Researcher: The target is a DUF86 domain-containing protein from Euryarchaeota: MVLADKEVMSTLISELNNAMDALNDIISEGETEFMANRHLRGSAKYHFLVAIESVLDLSNHLITQNKWRLPENYADIFLVISENGIIKKEEAEHLGEMARFRNRLVHQYWKVDDAIIWEILVNDRLDITNYADKILDFLKTPFY

The starting minibinder is: SEEERRRRHALYLGEARAVVKDIEGLPREERLAIVKAERELLLGDDPDNPELQAFFAEAIAELQ

Modeller: All structures and outcomes here are computed predictions, untested by experiment.

Researcher: The first mutant carries I23T and A37K. Binder Ile23 grazes target Trp110, and Ala37 grazes target His107. What should happen to engagement?

Modeller: Probably much weaker engagement, with no reliable pose. Lysine may crowd the target, though either edit could be responsible.

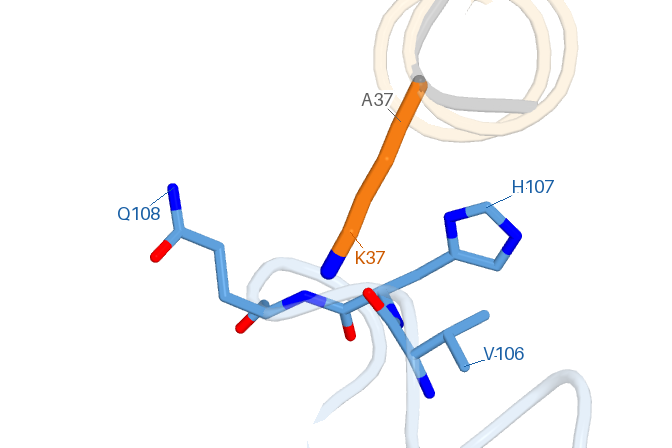
A37K overlaid on the earlier pose near target Val106, His107 and Gln108, with the old side chain gray, the new orange and the target blue. Throughout, dashed lines are the polar contacts of just the one model drawn; the description keeps to bonds found in a majority of the models.

Researcher: Do R6L, L41F and D45K impair binding? Arg6 brushes target Leu70, Leu41 brushes target Val106 and His107, and Asp45 has no lasting contact.

Modeller: No, predicted binding improves greatly, making this the running best. Leu6 has no steady partner, Phe41 rests against target Arg102, and Lys45 just reaches target Glu53 and Tyr74. A positive charge plausibly suits that acidic neighbourhood, but no edit is isolated.

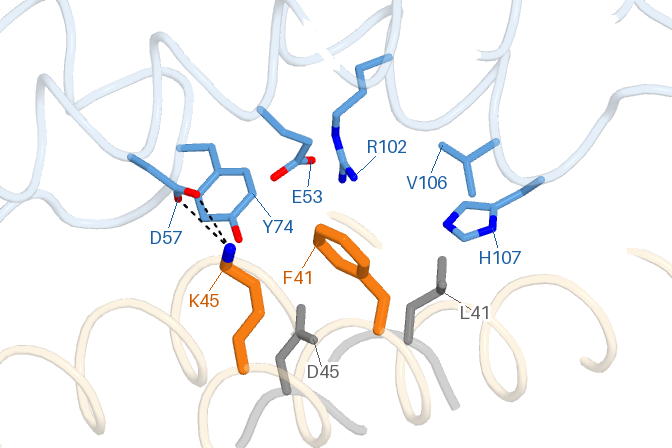
L41F and D45K near target Glu53, Asp57, Tyr74 and Arg102.

Researcher: Would E15Q with E30Q help or hurt? Glu15 lies against target Tyr74, hydrogen-bonds to its backbone and target Asn103, and salt-bridges target Arg102. Glu30 has no regular partner.

Modeller: Hurt, by prediction. Gln15 stays against target Tyr74 and hydrogen-bonds to target Asn60, while Gln30 meets target Tyr109. These contacts probably cannot replace the glutamate's polar network.

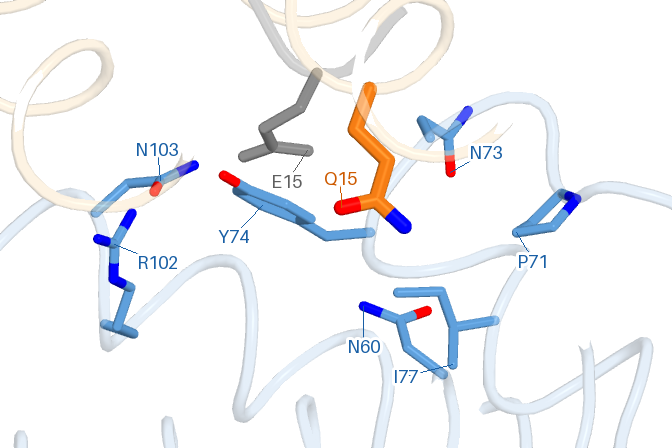
E15Q near target Asn60, Tyr74, Arg102 and Asn103.

Researcher: What is expected from L11H and E38M? Leu11 nestles among target Pro71, Asn73, Tyr74 and Ile77; Glu38 hydrogen-bonds to target His107.

Modeller: Likely severely impaired binding relative to the running best, with no dependable placement. Polar histidine may fit the leucine's niche poorly, though methionine also forfeits a hydrogen bond.

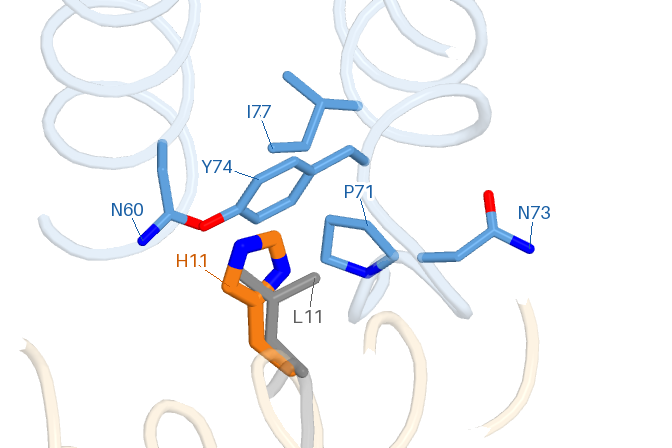
L11H overlaid on the earlier pose near target Pro71, Tyr74 and Ile77.

Researcher: With R5K and K45D, would the complex be more or less stable? Arg5 lacks a steady contact, and Lys45 skims target Glu53 and Tyr74.

Modeller: Less stable, in the model. Neither new residue holds a contact. Since R5K conserves charge, the likelier cause is returning an acid to the vicinity of target Glu53.

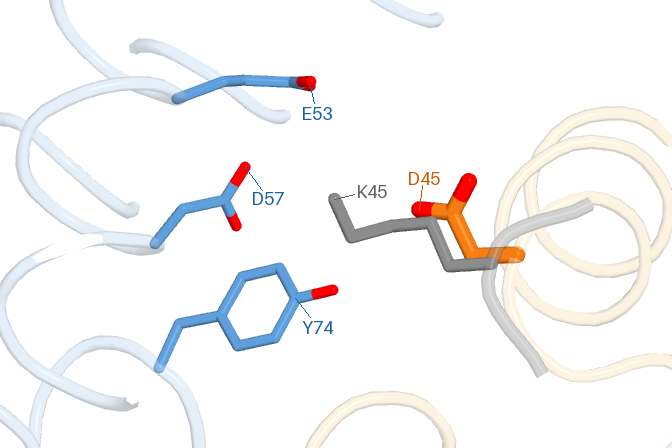
K45D near target Glu53, Asp57 and Tyr74.

Researcher: Predict the consequence of I34P and E38N. Both old residues lean on target His107, with Glu38 also hydrogen-bonding to it.

Modeller: Probably stronger engagement, and both edits are carried forward. Pro34 contacts target His107 and Tyr109, while Asn38 only brushes that histidine. Compact proline may suit this aromatic loop, but the contacts don't clearly explain the gain.

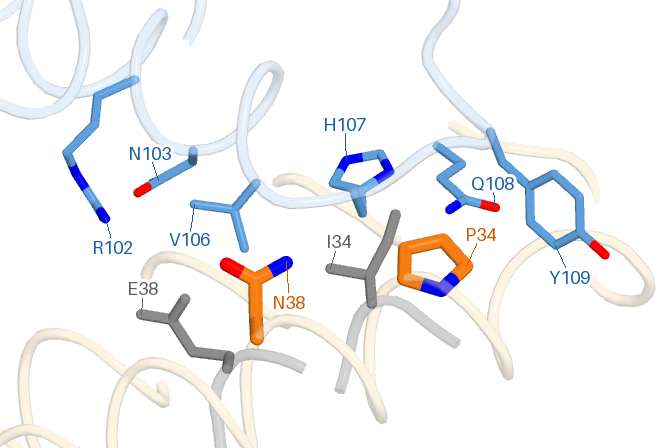
E38N and I34P near target Val106, His107 and Tyr109.

Researcher: Do E4M and I23R impair binding? Glu4 sits against target Thr64, and Ile23 lightly touches target Trp110.

Modeller: Yes, predicted binding is badly impaired, and no convincing pose emerges. Both mutants replacing Ile23 fare poorly, so it may support the binder's fold, although neither changes it alone.

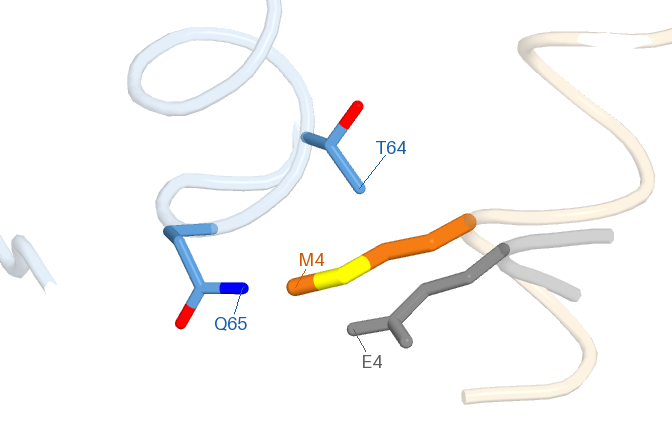
E4M overlaid on the earlier pose near target Thr64 and Gln65.

Researcher: Would Y12N and F41L help or hurt? Tyr12 rests on target Tyr74, and Phe41 on target Glu53 and Arg102.

Modeller: Help, the model suggests, and this becomes the running best. Asn12 hydrogen-bonds to target Tyr74, and the restored Leu41 meets target Val106. Binder Leu11 and Leu42 gain packing against that tyrosine, though Leu11 leaves target Ile77. Smaller side chains may let the helices settle around the ring.

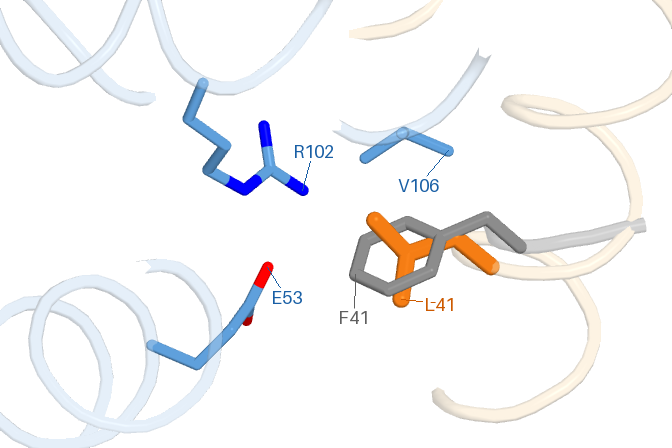
F41L near target Glu53, Arg102 and Val106.

Researcher: Report the expected outcome of L11E and P34I. Leu11 contacts target Pro71, Asn73 and Tyr74; Pro34 contacts target His107.

Modeller: Likely far weaker than the running best, without a trustworthy pose. Earlier designs accommodate Ile34, so suspicion falls on burying a charge at binder position 11.

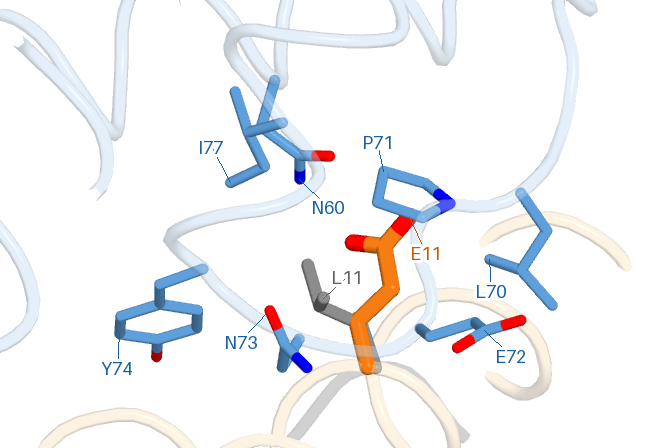
L11E overlaid on the earlier pose near target Pro71, Asn73 and Tyr74.

Researcher: Would E15K and A37V make the complex more or less stable? Glu15 engages target Tyr74 and Arg102, and Ala37 lies against target Val106.

Modeller: Much less stable, by prediction, with no clear docking. Lysine would presumably repel target Arg102, and branched valine may be too bulky for its spot.

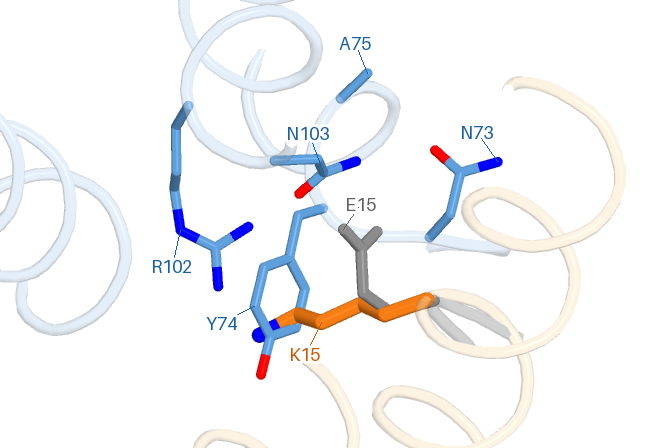
E15K overlaid on the earlier pose near target Tyr74 and Arg102.

Researcher: What would G14R and L42F do to engagement? Gly14 grazes target Glu72 and Asn73, while Leu42 presses on target Tyr74.

Modeller: Probably weaken it greatly. Arg14 salt-bridges target Glu72 and hydrogen-bonds to the target backbone at Leu70 and Pro71. However, Phe42 loses target Tyr74, and binder Ala18 loses target Asn73. The added polar contacts apparently cannot offset the disturbed packing.

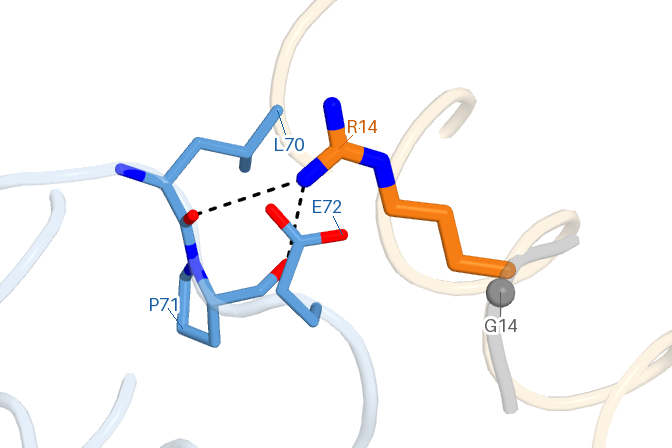
G14R near target Leu70, Pro71 and Glu72.

Researcher: Do N12Y and E30I impair binding? Asn12 hydrogen-bonds to target Tyr74, and Glu30 lies on target Trp110.

Modeller: Yes, modelled binding is impaired. Tyr12 offers packing in place of the hydrogen bond, and Ile30 keeps no contact. Binder Leu42 loses target Tyr74, and Glu15 its bridge to target Arg102, perhaps because the larger ring shifts the helices.

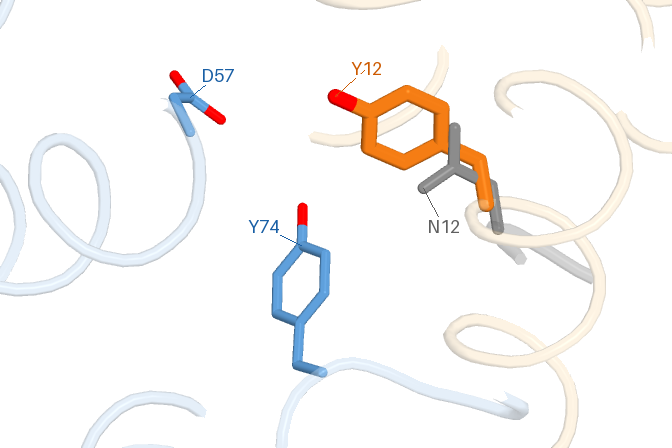
N12Y near target Asp57 and Tyr74.

Researcher: Would E15T and K45F help or hurt? Glu15 holds target Tyr74 and Arg102; Lys45 now salt-bridges target Glu53 and Asp57.

Modeller: They are predicted to hurt badly, leaving the pose uncertain. Neither replacement is charged, so both helices probably lose their pairing with these charged partners.

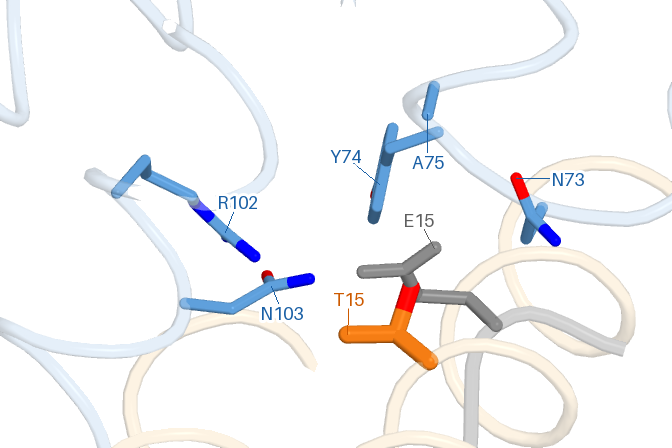
E15T near target Tyr74, Arg102 and Asn103.

Researcher: What is the expected outcome of L11S and E15Y? Leu11 sits among target Pro71, Asn73 and Tyr74, and Glu15 links target Tyr74 and Arg102.

Modeller: Likely heavily impaired against the running best, with no credible placement. Serine may leave the niche underfilled, while tyrosine cannot supply a salt bridge.

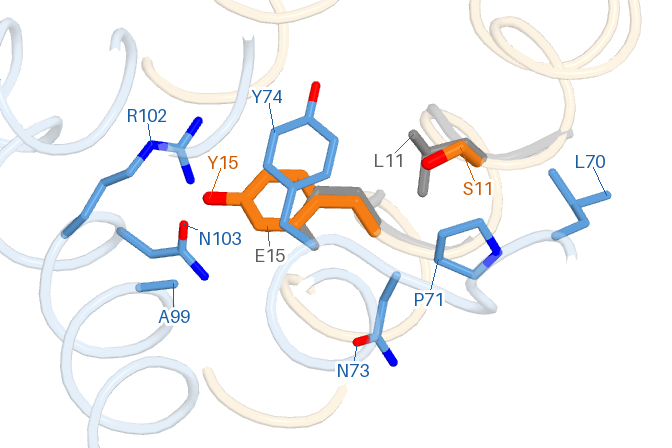
E15Y and L11S overlaid on the earlier pose near target Pro71, Tyr74 and Arg102.

Researcher: If N38Y and K45R went in, how would the complex's stability change? Asn38 touches target Val106, and Lys45 pairs with target Glu53 and Asp57.

Modeller: It is predicted to be about equally stable, so the running best stays. Arg45 keeps both bridges and hydrogen-bonds to target Tyr74. Tyr38 contacts target Val106 and hydrogen-bonds to target Asn103's backbone. Binder Glu15 loses its salt bridge, possibly cancelling those gains.

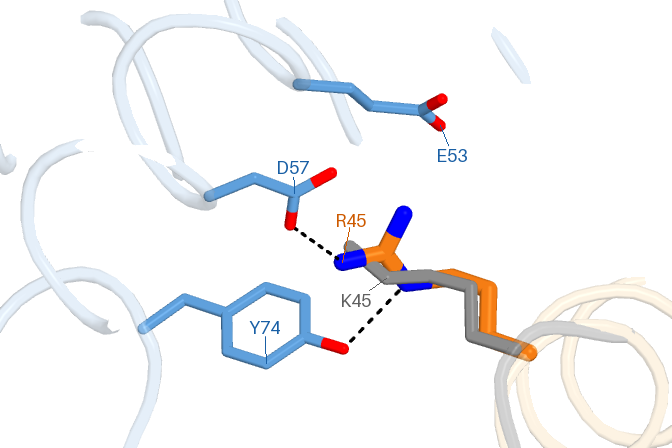
K45R near target Glu53, Asp57 and Tyr74.

Researcher: Predict the effect of N12Y with K45D. Asn12 hydrogen-bonds to target Tyr74, and Lys45 bridges target Glu53 and Asp57.

Modeller: Probably much weaker engagement. Tyr12 scarcely reaches target Tyr74, Asp45 sits close to target Glu53, and binder Glu15 loses its bridge. Repulsion between the acids would fit the earlier K45D mutant too.

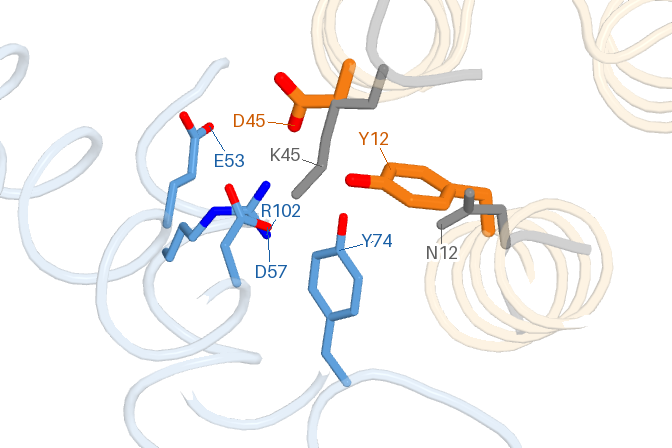
K45D and N12Y near target Glu53, Asp57, Tyr74 and Arg102.

Researcher: Do E15A, A18G and A33V impair binding? Glu15 engages target Tyr74 and Arg102, Ala18 rests on target Asn73, and Ala33 brushes target Tyr109.

Modeller: Yes, predicted binding falls sharply. Ala15 still touches target Tyr74 but makes no polar bonds, Gly18 makes only glancing contacts, and Val33 holds none. Binder Leu11 and Asn12 also lose that tyrosine, suggesting the central patch loosens.

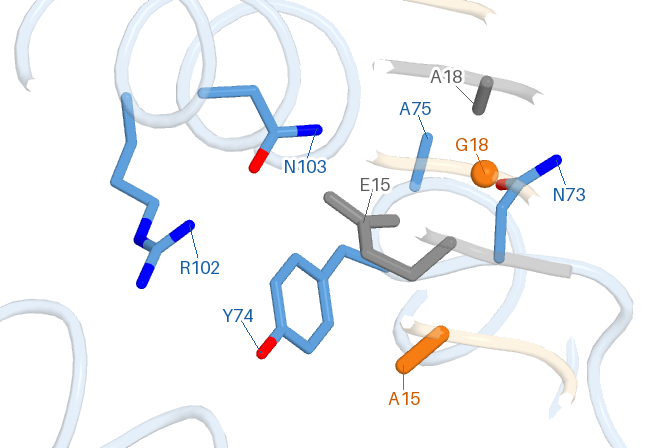
E15A and A18G near target Asn73, Tyr74 and Arg102.

Researcher: Which design is best overall?

Modeller: The one carrying R6L, Y12N, I34P, E38N and D45K, predicted to be far better than the start, with a confidently modelled interface: SEEERLRRHALNLGEARAVVKDIEGLPREERLAPVKANRELLLGKDPDNPELQAFFAEAIAELQ

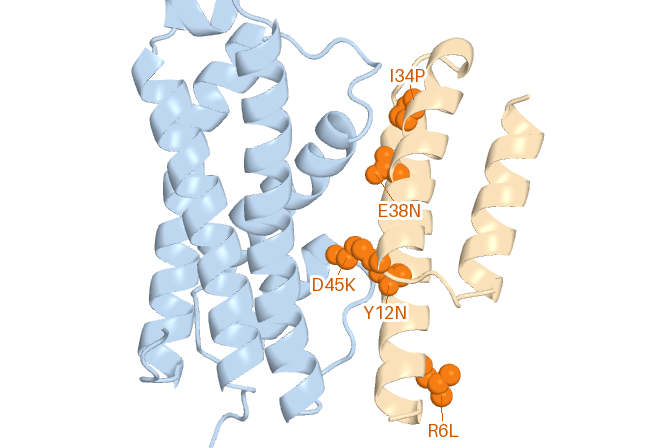
The final complex, with the target pale blue, the binder pale orange and side chains differing from the start as orange spheres.

Researcher: What does this target want from a binder?

Modeller: The predictions favor surrounding target Tyr74 with leucines at binder positions 11 and 42, a small hydrogen-bonding residue at 12, and glutamate at 15, which reaches both the tyrosine's backbone and target Arg102. They favor lysine or arginine at binder position 45, facing target Glu53 and Asp57. Alongside, binder Pro34 covers target His107, while Ala37, Asn38 and Leu41 cover target Val106.

They argue against replacing binder Glu15 or Ile23, and against polar residues at 11, aromatic bulk at 12 or 42, or an acid at 45. Because every mutant combines edits, each of these preferences remains an inference.